# Nanobody variants against an (S)-ureidoglycine aminohydrolase cupin domain-containing protein

The target is an (S)-ureidoglycine aminohydrolase cupin domain-containing protein.

Target sequence: MSTTKWIDTDEYPLDHEPIEDWQRVDGSAAAGDEDSAARGEPTTAFAQLGTIAGADYGLWEMKAGTMRDVEGEEVFLVIRGTGRIDFDEPALAPIELAPGSLVRLEDGMKTRWYVDEAPLRKLFIAPSD

Starting nanobody, numbered sequentially rather than by an antibody scheme: EVQLVESGGGVVQPGGSLRLSCAASGFTFGAHVMYWYRQAAGIERELIASIVGYVYEDYVDSVKGRFTISRDNSENTMYLQMNSLRAEDTGLYYCASARMYSGSVPGGANEYWGQGTLVTVSS

The structures and binding outcomes described here are computed predictions, not measurements.

## S102→L

Replacing S102 in the binder's CDR3 with leucine is predicted to impair binding severely. The serine lies against target W60, forms a backbone hydrogen bond with it, and also hydrogen bonds to target E74 and K122. With leucine, the binder has no reliable placement. A larger, nonpolar side chain probably crowds this site while offering its charged groups no partner. S102 stays.

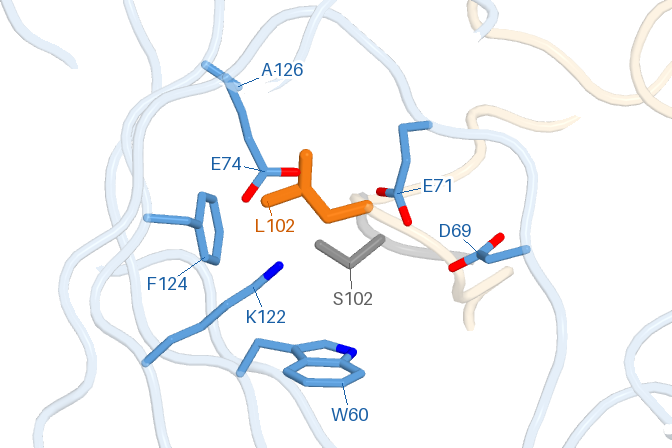
S102→L near target W60, E74 and K122, with the old side chain in gray, the new one in orange and target residues in blue. Throughout, dashed lines are the polar contacts of just the one model drawn; some don't hold up in repeat predictions, and the text doesn't count them.

## Y56→F

Predicted affinity decreases sharply with Y56→F in CDR2, and the change is dropped. The tyrosine rests against target W22, R68 and V70, whereas the variant's position on the target is uncertain. Phenylalanine keeps the ring and removes only the hydroxyl. That group therefore seems to matter, although the modelled contacts show no hydrogen bond that would explain why.

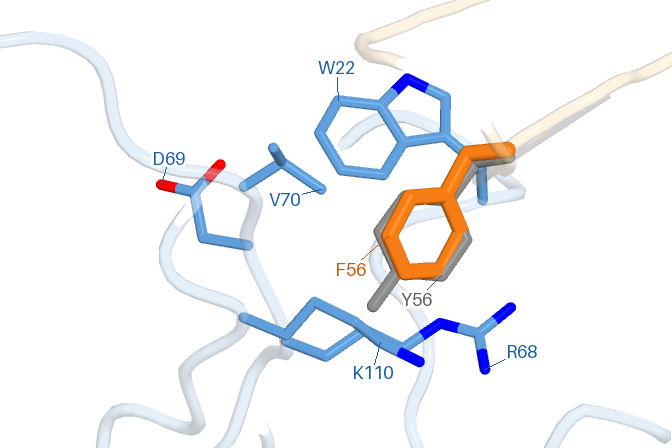
Y56→F, overlaid on the earlier design's pose, with target W22, R68 and V70.

## E111→S

With E111→S in CDR3, predicted binding is essentially unchanged. The glutamate sits near target D129, which is also negative. Serine removes that pairing but makes no lasting contact of its own, and the backbone hydrogen bond from binder G103 to target D69 disappears. Any relief of repulsion appears to be small or offset, so E111 is retained.

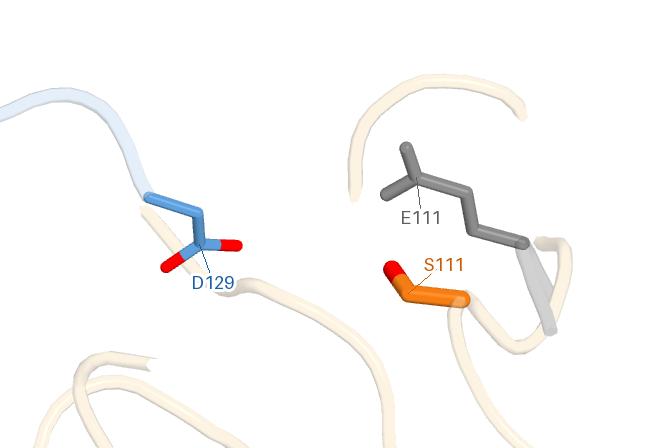
E111→S beside target D129.

## Y56→A

The CDR2 change Y56→A is predicted to diminish binding and is not kept. Alanine lacks the ring that meets target W22, R68 and V70, and the complex is no longer modelled with confidence. Lost packing cannot be the whole explanation, since phenylalanine has the ring and incurs a larger penalty. Together, the variants suggest a preference for the complete tyrosine side chain.

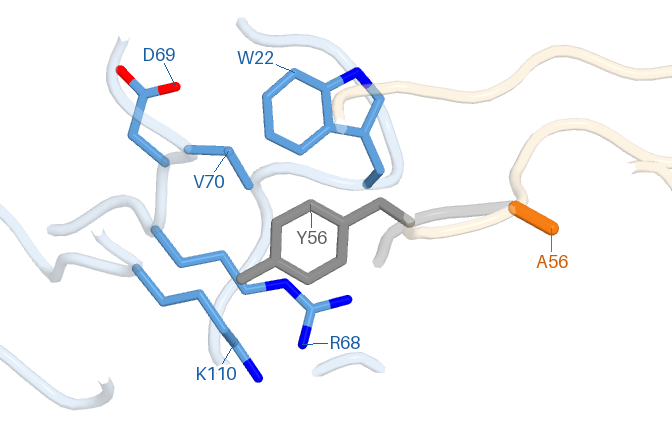
Y56→A, placed in the earlier design's pose, near target W22, R68 and V70.

## T28→L

In CDR1, T28→L is predicted to improve binding. Threonine hydrogen bonds to the backbone of target S128. Leucine gives up that bond and instead lies along P127, S128 and D129 at the end of the target chain, keeping the backbone hydrogen bond to D129. The added packing, particularly against the nonpolar proline ring, plausibly outweighs the loss of both the threonine's bond and that between binder G103 and target D69. This variant becomes the best design so far.

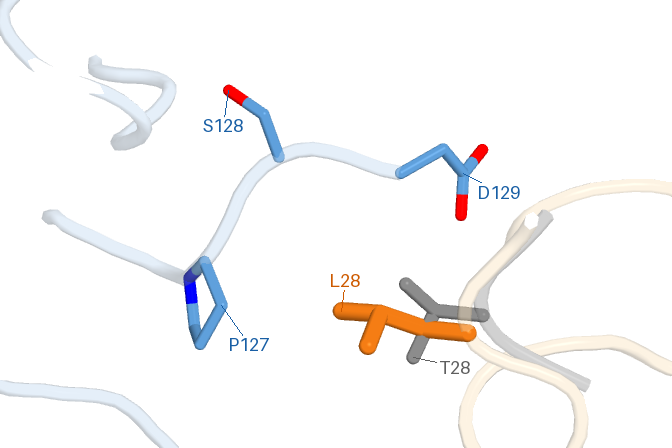
T28→L alongside target P127, S128 and D129.

## R99→N

The CDR3 variant R99→N scores far below the best design so far. Arginine forms salt bridges with target D56 and D129 and hydrogen bonds to the backbone of target P127. Asparagine is neutral and much shorter, so it probably cannot link these groups, and no dependable binding arrangement emerges. R99 is kept.

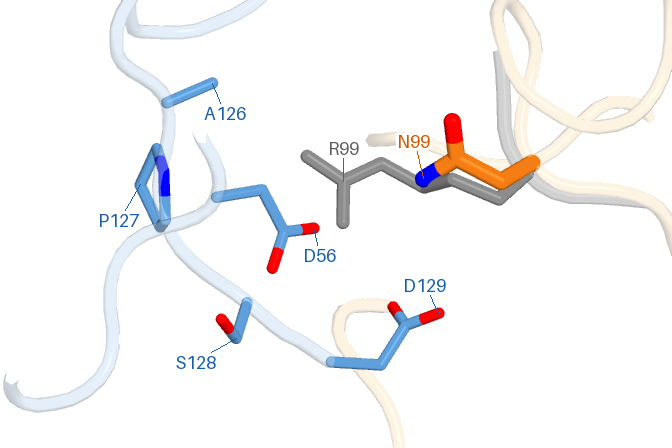
R99→N, overlaid on the earlier design's pose, with target D56, P127 and D129.

## G30→S

Predicted affinity increases with G30→S in CDR1. Glycine and serine both only graze target D107, and binder L28 loses its packing against target S128 and D129, so the contacts do not account for the gain. One possibility is that serine, being less flexible than glycine, steadies the loop. S30 joins L28 in the best design so far.

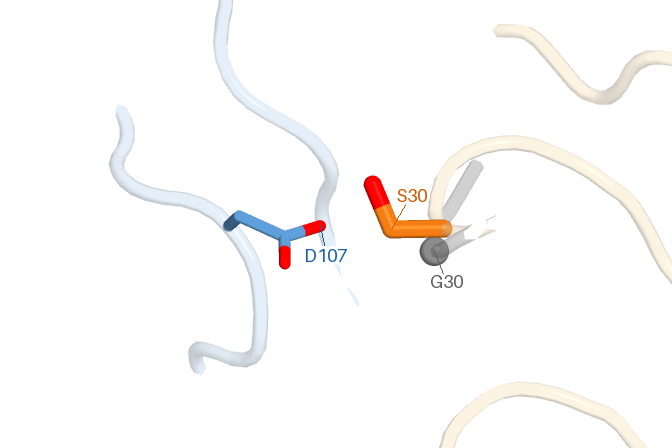
G30→S near target D107.

## E111→D

Shortening a CDR3 side chain through E111→D leaves predicted binding about the same. Aspartate, like glutamate, holds a negative charge close to target D129. The electrostatic situation is thus much as before, and side-chain length seems to count for little here. The change is not adopted.

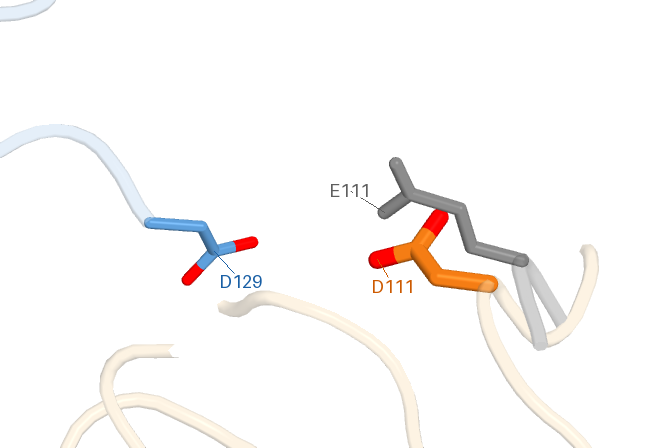
E111→D next to target D129.

## L28→H

Predicted binding is reduced by L28→H in CDR1. Histidine preserves the packing against target P127 and the backbone hydrogen bond to target D129, and it even adds packing against D129. Lost contacts therefore do not explain the result. The nonpolar leucine may simply suit the proline surface better than either a polar ring or the original threonine, and it stays in the design.

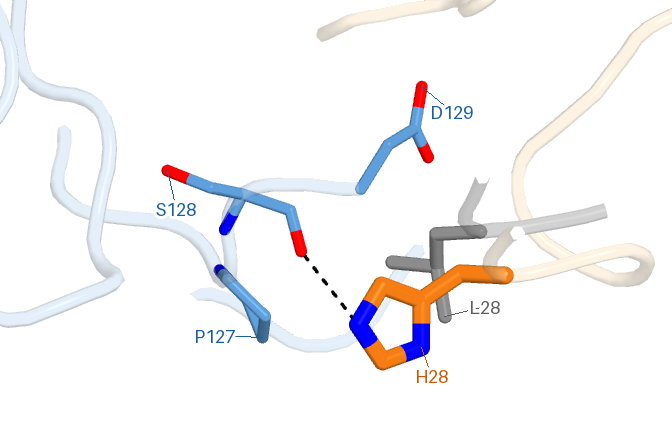
L28→H with target P127, S128 and D129.

## P106→L

The CDR3 variant P106→L scores about level with the best design so far. Both proline and leucine sit against the aromatic ring of target F46. Either aliphatic side chain appears able to supply this hydrophobic contact, and the loop does not seem to depend on proline's rigidity. P106 remains.

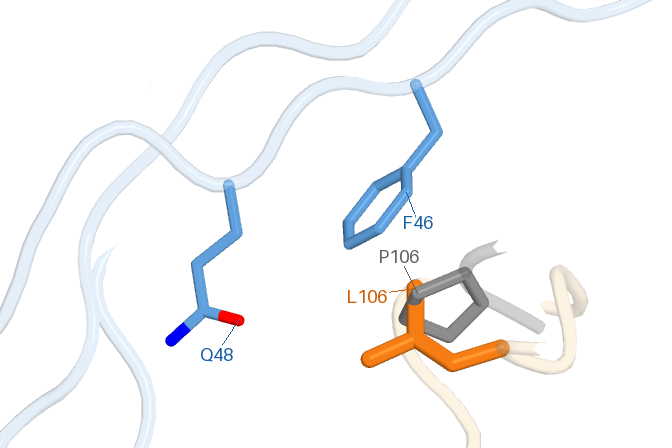
P106→L beside target F46 and Q48.

## S102→R

Introducing S102→R in CDR3 is predicted to diminish binding greatly. Where serine engages target W60, E74 and K122, arginine leaves the binder without a well-defined position. Arginine could in principle pair with E74, but it would also bring positive charge toward K122. Because nonpolar leucine is also heavily penalized, excess size is the simplest shared explanation. The serine is retained.

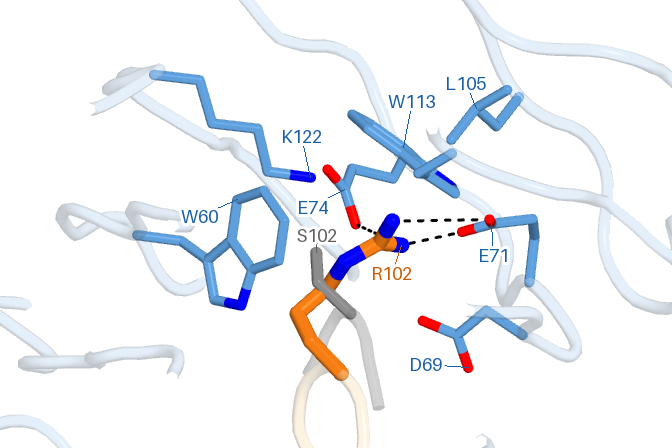
S102→R among target residues including W60, E74 and K122.

## F27→W

Predicted binding is strongly reduced by F27→W in CDR1. Either ring lies against target D129, but with tryptophan the backbone hydrogen bond from binder L28 to D129 is lost, while binder S30 gains a hydrogen bond to target D107. The bulkier ring may shift CDR1 and disturb its hold on the end of the target chain, though this exchange hardly explains so large an effect. F27 stays.

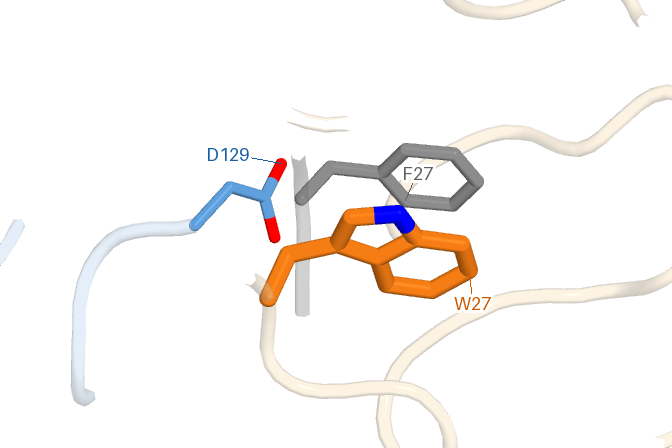
F27→W next to target D129.

## V55→D

The CDR2 change V55→D is predicted to boost binding. Valine only rests against target K110, whereas aspartate forms a salt bridge with it. This charge pairing apparently outweighs any repulsion from nearby target E89. A hydrogen bond from binder S30 to target D107 also appears and may contribute. D55 is carried forward with L28 and S30 in the best design so far.

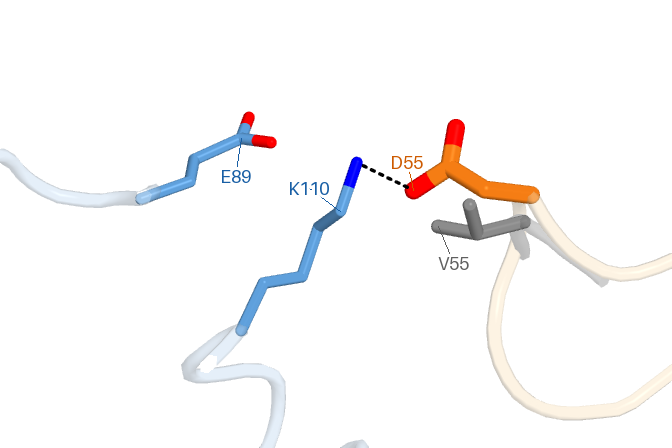
V55→D with target E89 and K110.

## D55→W

At the same CDR2 position, predicted affinity decreases with D55→W. Tryptophan spreads across target V70, E89 and K110 and removes the like-charge pairing with E89, but it forfeits the salt bridge to K110. Since aspartate scores above both valine and tryptophan, complementing the lysine's charge seems more useful here than covering surface. D55 is kept.

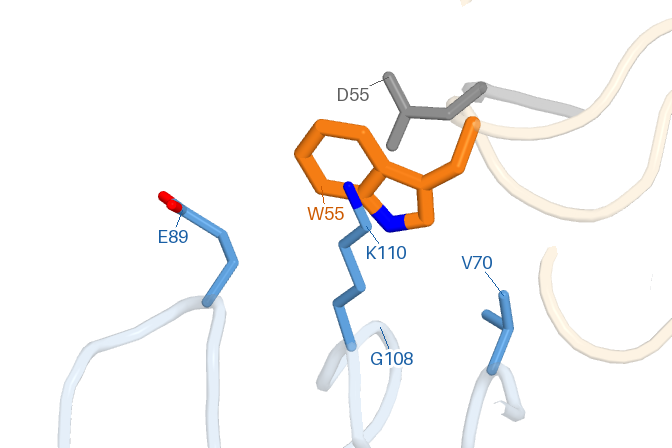
D55→W near target V70, E89 and K110.

## E111→H

Predicted affinity holds roughly steady with E111→H in CDR3. Histidine removes the negative charge near target D129 but forms no persistent contact with the target. With serine, aspartate and histidine all performing much like glutamate, this position appears to contribute little. E111 remains.

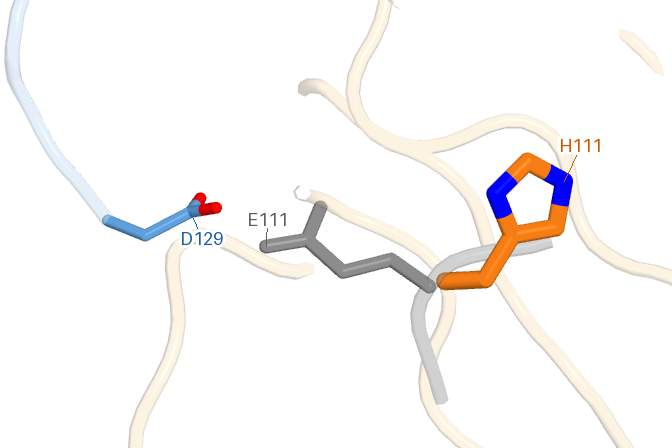
E111→H beside target D129.

## R99→N with S30 and D55 present

Applied to the design that now includes S30 and D55, R99→N in CDR3 is again predicted to impair binding severely. Without the arginine that ties together target D56, D129 and the P127 backbone, the binder cannot be placed reliably. The gains in CDR1 and CDR2 do not appear to compensate, and R99 is retained.

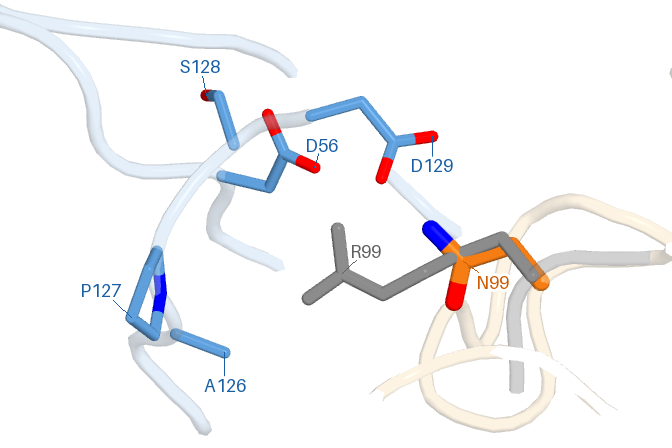
R99→N, superimposed on the earlier design's pose, near target D56, P127 and D129.

## The design with T28→L, G30→S and V55→D

The best design overall combines T28→L, G30→S and V55→D. It scores far above the starting nanobody, and its interface is predicted with confidence.

Final sequence: EVQLVESGGGVVQPGGSLRLSCAASGFLFSAHVMYWYRQAAGIERELIASIVGYDYEDYVDSVKGRFTISRDNSENTMYLQMNSLRAEDTGLYYCASARMYSGSVPGGANEYWGQGTLVTVSS

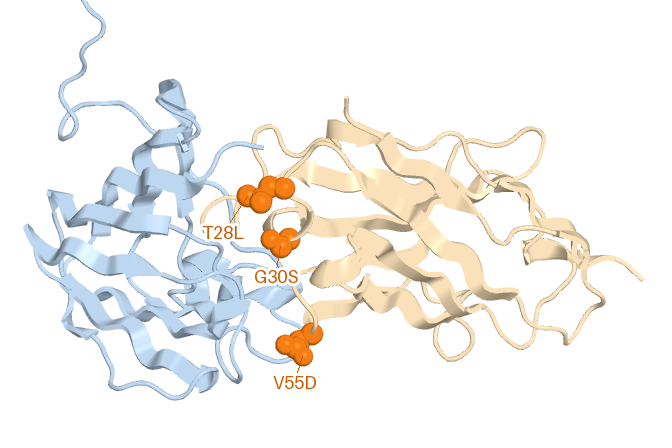
The whole final complex, with the target in pale blue, the binder in pale orange and the side chains changed by T28→L, G30→S and V55→D as orange spheres.

## What the predictions favor against this target

In CDR3, the predictions favor a long, positive side chain at 99, where arginine reaches target D56 and D129, and a small hydrogen-bonding one at 102, where serine fits among target W60, E74 and K122. Binder Y101 lies against a patch including target F46, F124 and A126 and hydrogen bonds to target D56, although no variant tests its importance. Position 106 accepts proline or leucine, and 111 tolerates every residue tried.

In CDR2, they favor tyrosine at 56, against target W22, R68 and V70, and an acidic residue at 55 to pair with target K110. In CDR1, they favor phenylalanine at 27 beside target D129, nonpolar leucine at 28 against target P127, and serine at 30 near target D107.

The binder changes to avoid are added bulk at 27 or 102, a short neutral residue at 99, histidine at 28, a hydrophobic replacement for D55, and trimming Y56, even by its hydroxyl alone. Extra contact is not enough in itself: H28 and W55 each touch more of the target than the residues they replace, yet both reduce predicted binding.